Substitutions in a nanobody designed against a deaminase

The target is a deaminase, or possibly one domain of it: MSTTADPEFVDRTLEIARENVEDGGRPFSCLIVRDGEILAESPNLVAQTNNPVAHAETVAIEQACKRVGSEDLSGCDAYR

The starting nanobody, numbered sequentially along its chain, is: QVQLVESGGGLVQAGGSLRLSCAASGFTDDILLEGWYRQAPGKQRELVAAIILGKYINYADFVKGRFTISRGNAKNTVYLQMNSLSVEDTAVYYCATYIFDEARRRLVKYWGQGTQVTVSS

A model of the two together, with the target as the first chain:
């Protein structure tokens, strides 16, 4: 497990957030990564919430679980 | 590859209703979002309603219970029922589909060409 954020995934997270602003959304996003592979990407897809970062993370986690076929995301990193 | 075609727009008096339809071709199974955005003259595009991961429905605050998003039985059609329309709802409405492209391992966004909704007072 890496303890240092991978710059490539940090940059991609910021890119998704920036593009979401162009679509009228908030500048928030989330990536789920495992073994250098992106399992899920989500901008914040909801209008005003008390915690817009949590909505992006919740959507990304569910997307990742669907792709792996499990609720177990051991070995995954989340980028916000 | 995915093409989206909107229909159902038009001119309606305030208080009236319209139903927008979005027909999709080039269907794929990795859909993150199926939804409607709108853009009024001089404003930024904004989310109206979305179905997320095929089951979570989200509406913008300005909808205030007036609009309902739904999927058709044919699975390639998404609807927006708009009731109690006001002049502030005048805009071009765009159908959108966000897909996680497995070959690219990237989110890809598809947009329709838009349908005009005009609400007269």
């Amino acid at each position: 497990m890496s303890t240092t954020a991978d710059p490539e995934f940090v940059d991609r997270t910021l890119e998704i957030a920036r593009e979401n602003v162009e679509d009228g959304g908030r500048p928030f996003s989330c990536l789920i990564v495992r073994d250098g592979e992106i399992l899920a990407e989500s901008p914040n897809l909801v209008a005003q919430t008390n915690n817009p970062v949590a909505h992006a993370e919740t959507v990304a986690i569910e997307q990742a679980c669907k792709r792996v076929g499990s609720e177990d995301l051991s070995g995954c990193d989340a980028y916000r | 590859q995915v093409q989206l075609v909107e229909s159902g727009g038009g001119l309606v008096q305030a208080g009236g209703s319209l139903r927008l339809s979005c027909a999709a071709s080039g269907f794929t199974d990795d859909i993150l979002l199926e939804g409607w955005y709108r853009q009024a003259p001089g404003k930024q595009r904004e989310l109206v309603a979305a179905i997320i991961l095929g089951k979570y429905i989200n509406y913008a605050d300005f909808v205030k219970g007036r609009f309902t998003i739904s999927r058709g039985n044919a699975k390639n059609t998404v609807y927006l029922q708009m009731n109690s329309l006001s002049v502030e709802d005048t805009a071009v409405y765009y159908c959108a589909t966000y897909i996680f492209d497995e070959a690219r391992r990237r989110l890809v966004k598809y947009w329709g060409q838009g349908t005009q909704v005009t609400v007269s007072s």

All structures and binding outcomes described here are computed predictions, and none comes from an assay.

What happens with F100L, which trades an aromatic ring in the binder's CDR3 for a smaller, branched side chain?

Prediction: The substitution is predicted to destabilize the complex greatly. Phe100 rests against the target's Ile38, Leu39, Glu41 and Arg67, whereas with leucine the nanobody cannot be placed reliably at all. A broad ring is probably needed to cover this patch, which spans a strand and a helix. The starting design remains the parent sequence, the one on which the next candidate is built.

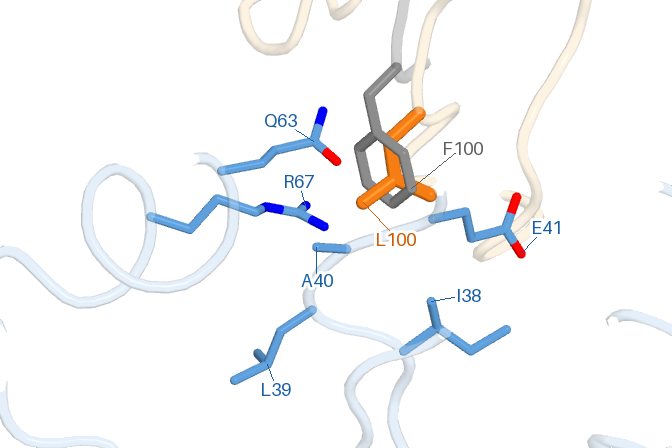
F100L near target Ile38, Leu39, Glu41 and Arg67, with the old side chain in gray, the new one in orange and target residues in blue. These views use one predicted model apiece and draw its polar contacts as dashes; only those that persist from model to model count as bonds in the text.

How does L33Q fare, with a polar amide replacing a leucine in CDR1?

Prediction: This candidate is expected to be a stronger binder. Leu33 lies against target Leu45, while Gln33 only grazes target Asp23, and the whole nanobody shifts. Binder Asp30 gains a salt bridge to target Arg67, binder Tyr37 gains a hydrogen bond to Asp23, and binder Leu32 moves from target Ser42 to Pro43. In exchange, binder Arg45 loses its salt bridge to Asp23 and binder Ile52 leaves target Val59. The benefit seems to come from the new seating more than from any contact of the glutamine itself. L33Q joins the parent sequence.

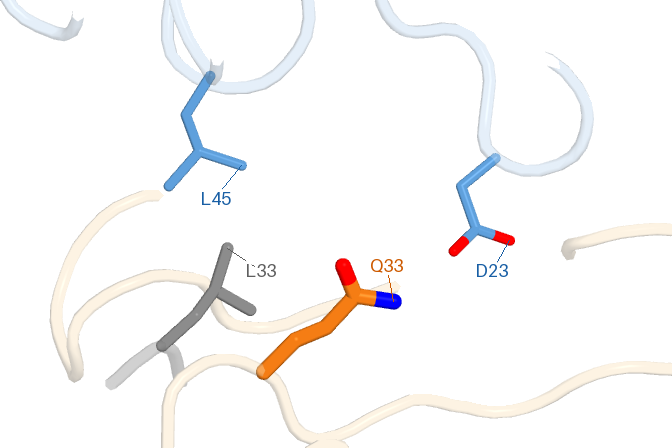
L33Q, shown with target Asp23 and Leu45.

What follows from R105W, which puts a large aromatic group in place of a positive charge in CDR3?

Prediction: The result is a large predicted loss. Arg105 forms a salt bridge with Glu37 on a target strand, and the tryptophan candidate has no dependable bound arrangement. A neutral indole cannot pair with a carboxylate as arginine does, which suggests that the charge helps to locate the loop. Arg105 stays.

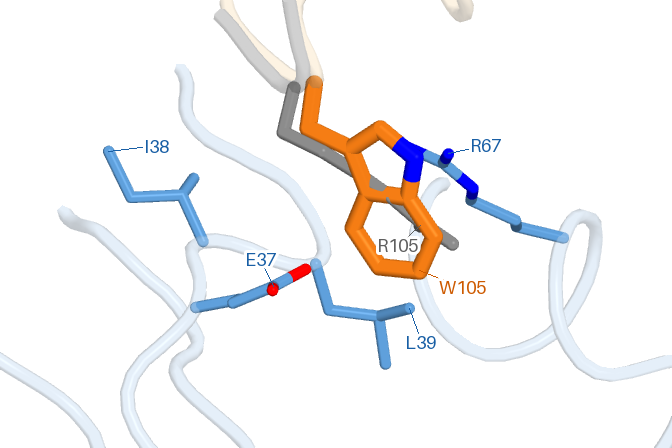
R105W beside target Glu37, Ile38, Leu39 and Arg67.

What does Y56I do, exchanging a CDR2 tyrosine for an aliphatic residue?

Prediction: It is predicted to be severely damaging. In the parent sequence, Tyr56 lies against target Thr49 and Asn51 and hydrogen-bonds to Asn51. With isoleucine, the nanobody's position becomes uncertain. The shorter, branched side chain probably cannot supply the reach and flat face of a ring, and the substitution is dropped.

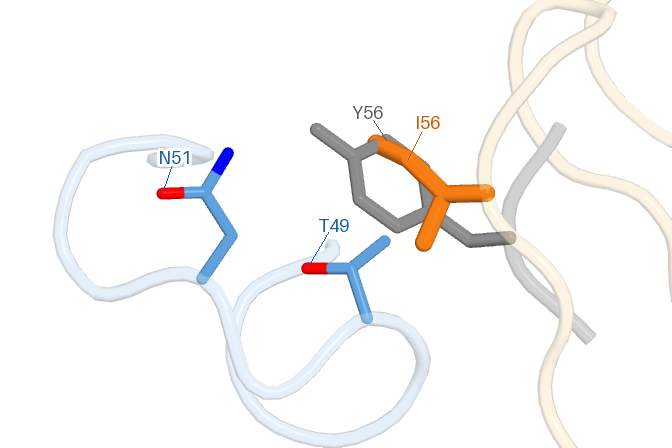
Y56I, shown with target Thr49 and Asn51.

What is the effect of Y98F, which removes only a hydroxyl from CDR3?

Prediction: The candidate is expected to be a weaker binder. Tyr98 brushes Ile16 and Glu19 on a target helix, while Phe98 keeps no lasting contact with the target. The hydroxyl may give the ring a polar tip suited to this acidic surface, though such light contacts are thin evidence. Tyr98 is kept.

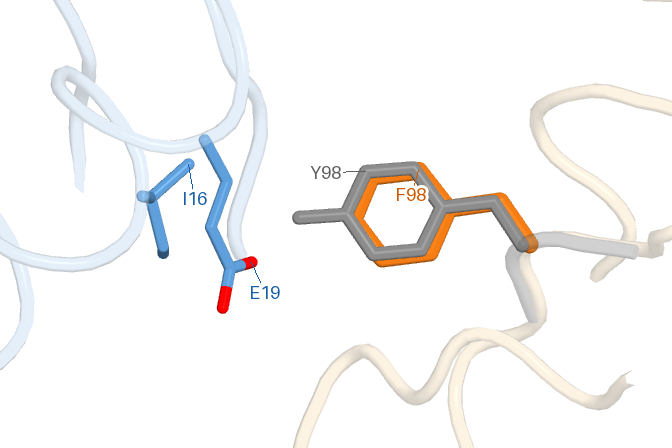
Y98F, shown with target Ile16 and Glu19.

How does the complex respond to K109R, a swap of one positive CDR3 residue for another?

Prediction: The substitution is predicted to stabilize the complex. Lys109 forms salt bridges with target Glu19 and Asp23. Arg109 pairs only with Asp23 in this candidate, and binder Tyr37 no longer presses against that aspartate. The contacts alone do not explain the gain, although arginine's flat guanidinium group may meet the carboxylate with better geometry. K109R is carried forward alongside L33Q.

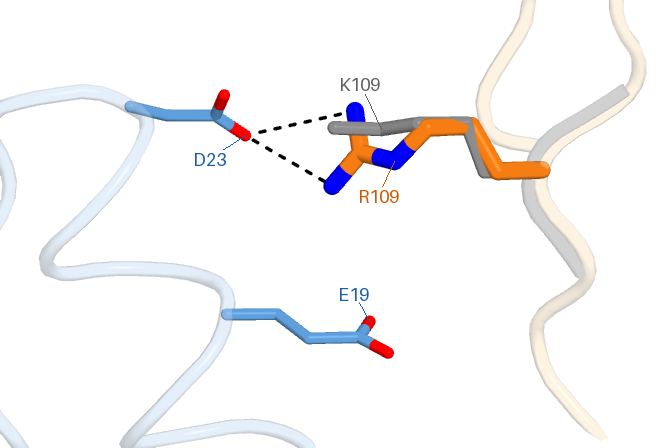
K109R, shown with target Glu19 and Asp23.

What comes of I52T, which makes a CDR2 side chain smaller and more polar?

Prediction: A much weaker binder is expected. Ile52 nestles against the target's Leu45, Gln48 and Thr49, and with threonine no trustworthy placement emerges. Threonine keeps the branched shape but offers less hydrocarbon, and its hydroxyl is probably costly to bury next to a leucine. The parent sequence is unchanged.

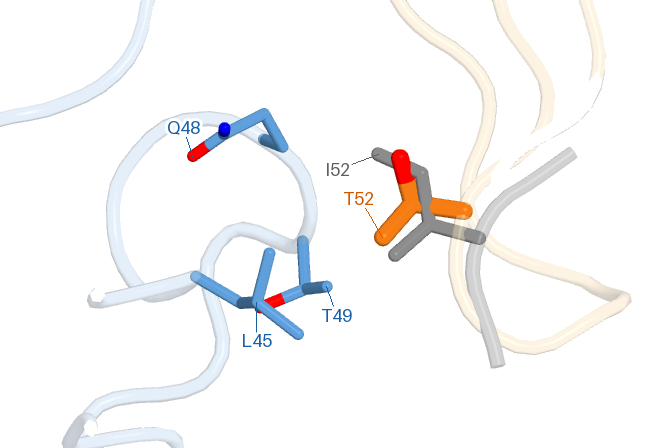
I52T near target Leu45, Gln48 and Thr49.

What if L107Y brings a phenol ring into CDR3?

Prediction: This is predicted to destabilize the complex. Leu107 makes backbone hydrogen bonds with target Arg12 and Glu41 and leans on Glu41. Tyr107 touches target Ala40 and Glu41 but lacks those bonds. Elsewhere, binder Tyr98 switches its hydrogen bond from target Glu19 to Glu41, binder Tyr37 settles against target Asp23, and binder Leu32 comes away from target Pro43 and Leu45. The bulkier side chain appears to disturb the backbone's fit, with effects reaching another loop. Leu107 is retained.

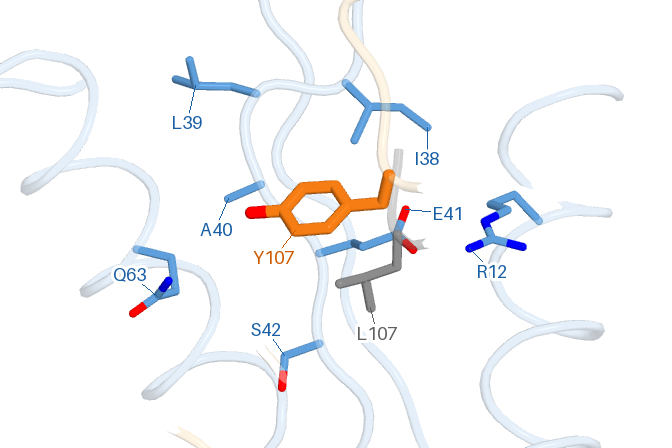
L107Y, with target residues including Arg12, Ala40, Glu41 and Ser42.

How does N58R perform, giving CDR2 a long, charged side chain?

Prediction: The outcome is a predicted loss. Asn58 sits against target Gln48. Arg58 keeps that contact and adds a hydrogen bond to the backbone of target Ala47, while binder Arg106 gains a salt bridge to target Glu8. However, the binder's framework Leu47 parts from target Asp23. That separation, or the cost of fixing a flexible arginine in place, may outweigh the new bonds, but the contacts do not settle the matter. Asn58 stays.

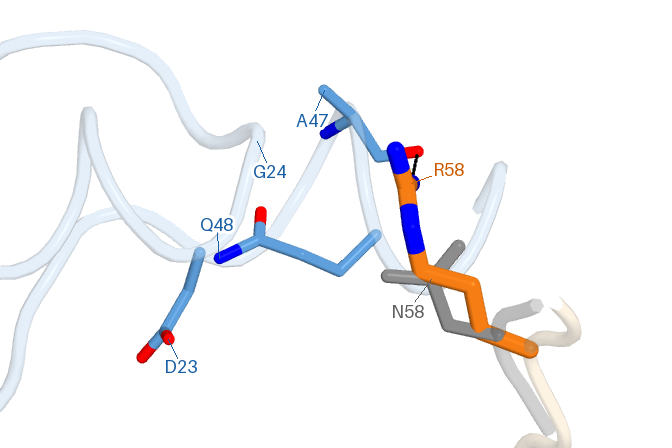
N58R, shown with target Asp23, Gly24, Ala47 and Gln48.

What happens when D30Y replaces an acidic CDR1 residue with an aromatic one?

Prediction: The substitution is predicted to be damaging. Asp30 forms a salt bridge with target Arg67, whereas Tyr30 simply lies against it. Aromatic rings can associate well with arginine, but an opposite charge seems to be worth more at this position. The parent sequence keeps Asp30.

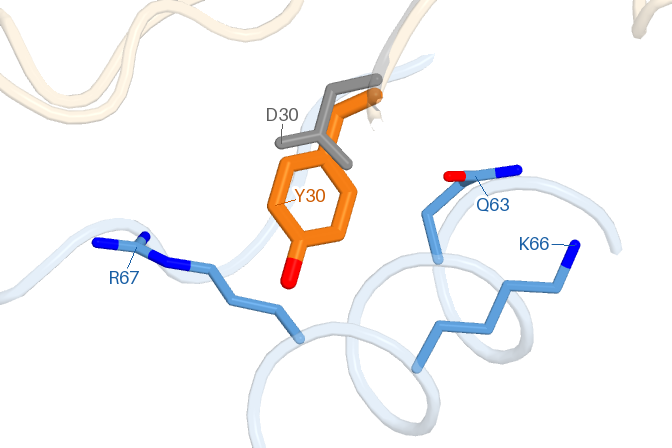
D30Y near target Gln63, Lys66 and Arg67.

What does F100Y do by adding a hydroxyl to this CDR3 ring?

Prediction: It brings a large predicted loss. In the parent sequence, Phe100 covers target Ile38, Leu39, Ala40 and Arg67. Tyr100 still meets Leu39 and Arg67 and hydrogen-bonds to the backbone of Ile38, but it gives up close packing with Ile38 and Ala40. Binder Arg106 also draws away from target Arg12. Satisfying the hydroxyl probably pulls the ring out of its nonpolar seat. The candidate is set aside.

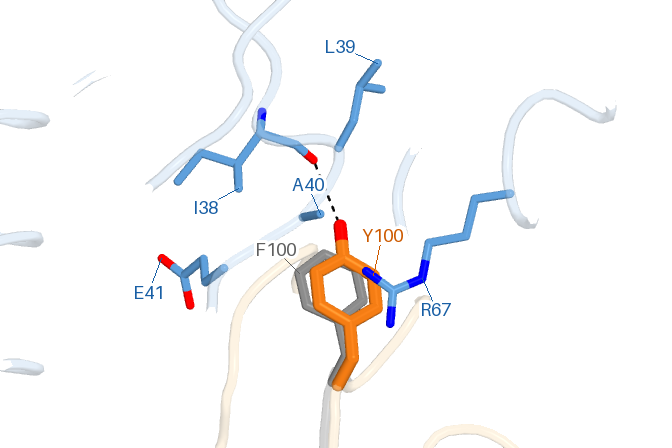
F100Y, shown with target Ile38, Leu39, Ala40, Glu41 and Arg67.

How does R109Q fare, leaving this CDR3 position polar but uncharged?

Prediction: It is predicted to destabilize the complex severely. Arg109 has a salt bridge to target Asp23, and the glutamine candidate finds no well-defined position on the target. Since both lysine and arginine support a modelled complex, positive charge looks like the important property here. Arg109 remains.

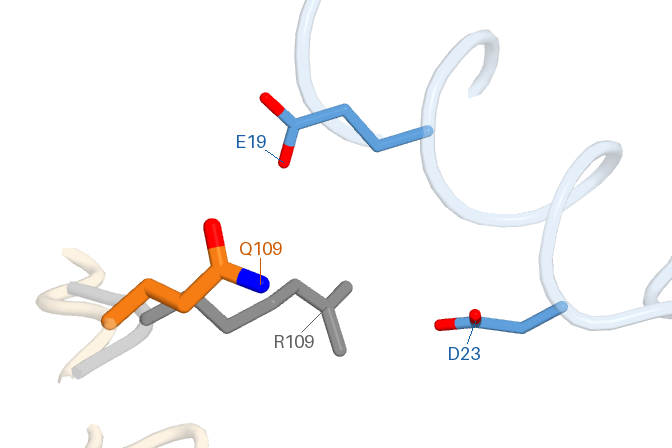
R109Q, with the variant overlaid on the parent's pose beside target Glu19 and Asp23.

What is the effect of Q33V, which puts a short, branched hydrophobic residue in CDR1?

Prediction: This candidate is expected to be a far weaker binder. Gln33 only skims target Asp23, and Val33 has no persistent target contact. Binder Leu53 and Tyr98 pick up contacts with target Val59 and Pro43, respectively, while binder Leu47 loses Asp23. The penalty is larger than the glutamine's faint contact would suggest, so its role may be indirect. Gln33 is kept.

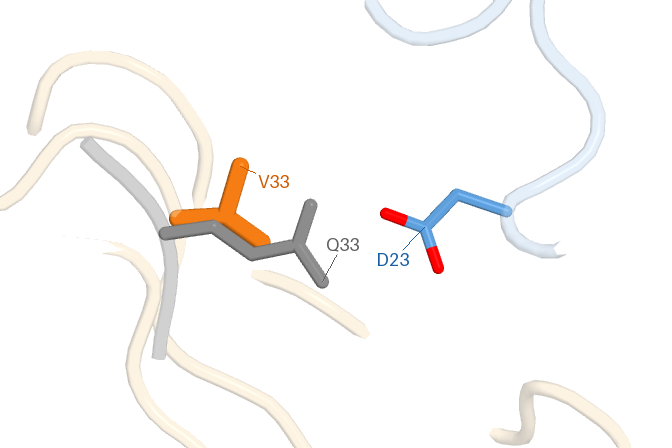
Q33V, shown with target Asp23.

And what of Q33Y, with a large aromatic residue at the same position?

Prediction: It too is predicted to be highly damaging. Tyr33 makes fuller contact with target Asp23 than glutamine does, but binder Leu47 again loses its hold on that residue. The ring may crowd the area around the aspartate, so that closer contact makes for a poorer fit. The parent sequence stands.

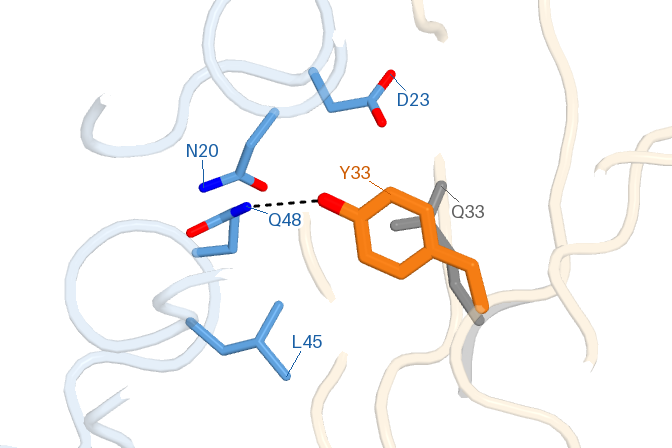
Q33Y near target Asn20, Asp23, Leu45 and Gln48.

What follows from F100W, which enlarges the CDR3 ring to an indole?

Prediction: The substitution is predicted to be advantageous. Trp100 keeps phenylalanine's contacts with target Ile38, Leu39, Ala40 and Arg67 and extends to Glu41, although binder Tyr98 loses its hydrogen bond to target Glu19. Taken with the leucine and tyrosine candidates, this suggests that the patch prefers a broad aromatic face without a hydroxyl at its tip. F100W enters the parent sequence.

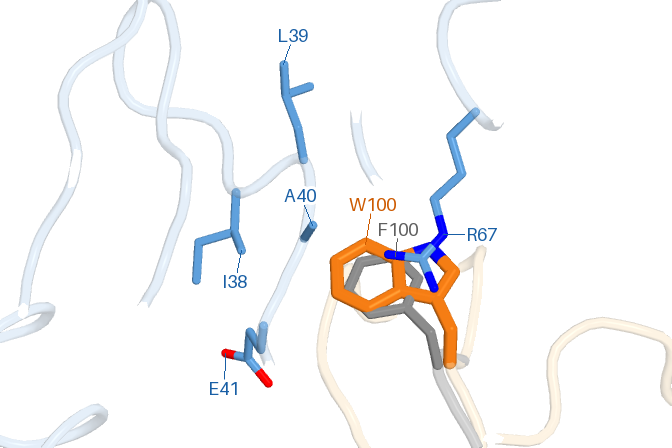
F100W, shown with target Ile38, Leu39, Ala40, Glu41 and Arg67.

What happens when Q33G removes this CDR1 side chain altogether?

Prediction: The predicted loss is large. Glycine lacks even the light touch of Gln33 on target Asp23, and the return of the hydrogen bond between binder Tyr98 and target Glu19 does not compensate. Glutamine outperforms leucine, valine, tyrosine and glycine here, perhaps because a medium-length polar side chain supports the shifted seating. Direct contacts do not account for so strong a preference. Gln33 stays.

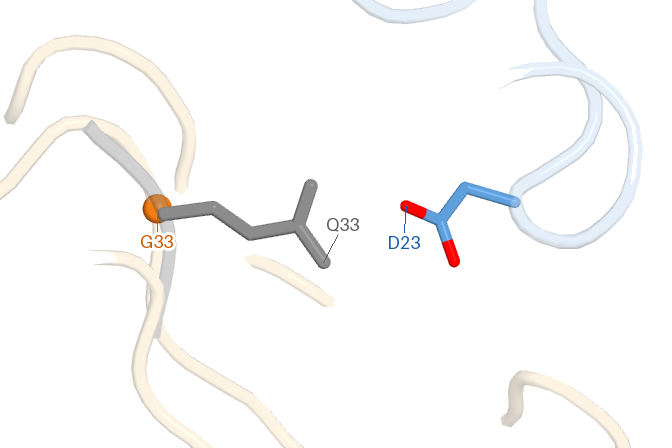
Q33G, shown with target Asp23.

How does Y98A do, cutting a CDR3 tyrosine back to a methyl group?

Prediction: A weaker binder is expected. The glancing contacts of Tyr98 with target Ile16 and Glu19 disappear, and binder Arg105 no longer lies snugly against target Glu37. Because phenylalanine also falls short, the whole tyrosine, hydroxyl included, may help to hold CDR3 in shape. Tyr98 is retained.

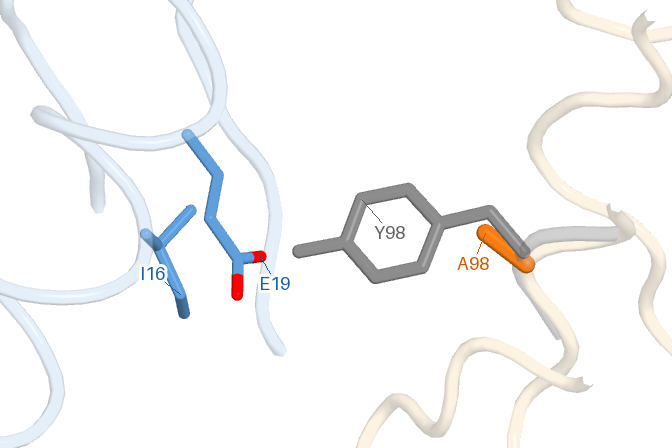
Y98A, shown with target Ile16 and Glu19.

What comes of Y56W, an exchange of one aromatic residue for another in CDR2?

Prediction: It is predicted to be tolerated, with essentially no change. Trp56 rests on target Thr49 and Asn51 as tyrosine does, but without the hydrogen bond to Asn51. Set beside the isoleucine result, this implies that an aromatic surface matters more than that bond. With no clear gain, the parent sequence keeps Tyr56.

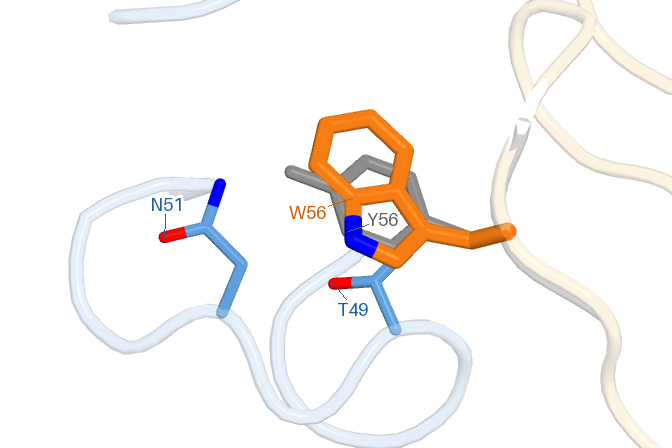
Y56W, shown with target Thr49 and Asn51.

The best design overall combines L33Q, K109R and F100W. It is expected to be a much stronger binder than the starting nanobody, and its interface is modelled with confidence. Its sequence is: QVQLVESGGGLVQAGGSLRLSCAASGFTDDILQEGWYRQAPGKQRELVAAIILGKYINYADFVKGRFTISRGNAKNTVYLQMNSLSVEDTAVYYCATYIWDEARRRLVRYWGQGTQVTVSS

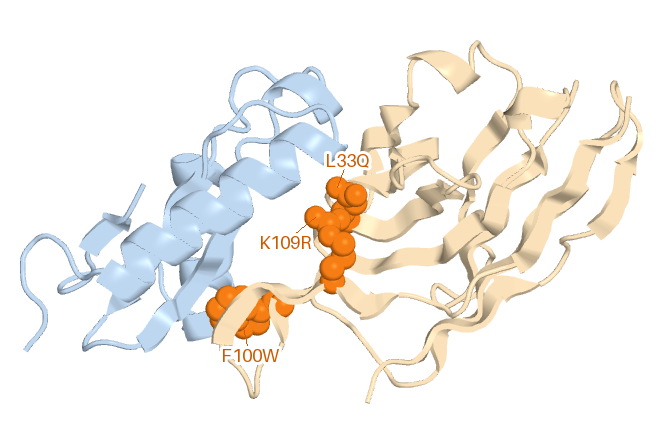
The whole final complex, with the target in pale blue, the binder in pale orange and the side chains that differ from the start as orange spheres.

What, then, does this target want from a binder?

The predictions favor a broad aromatic residue at binder position 100, with tryptophan the best of those tried, covering the target strand from Ile38 to Glu41 and reaching Arg67. Nearby, they favor binder Leu107, with its backbone bonds to target Arg12 and Glu41. Over the target stretch from Leu45 to Asn51, they prefer a binder with hydrophobic Ile52, tyrosine or tryptophan at 56, and compact Asn58.

They also favor matched charges: binder Asp30 opposite target Arg67, binder Arg105 opposite target Glu37, and binder Arg109 opposite target Asp23 and, in the final model, Glu19. The binder's Gln33 and Tyr98 are preferred even though their direct contacts are light.

The predictions argue against neutralizing those charges, shrinking or hydroxylating the side chain at 100, placing threonine at 52, removing the ring at 56, or introducing bulky tyrosine at 107 or arginine at 58. On this target, a new hydrogen bond is no assurance of a predicted gain, particularly when existing packing is lost along the way.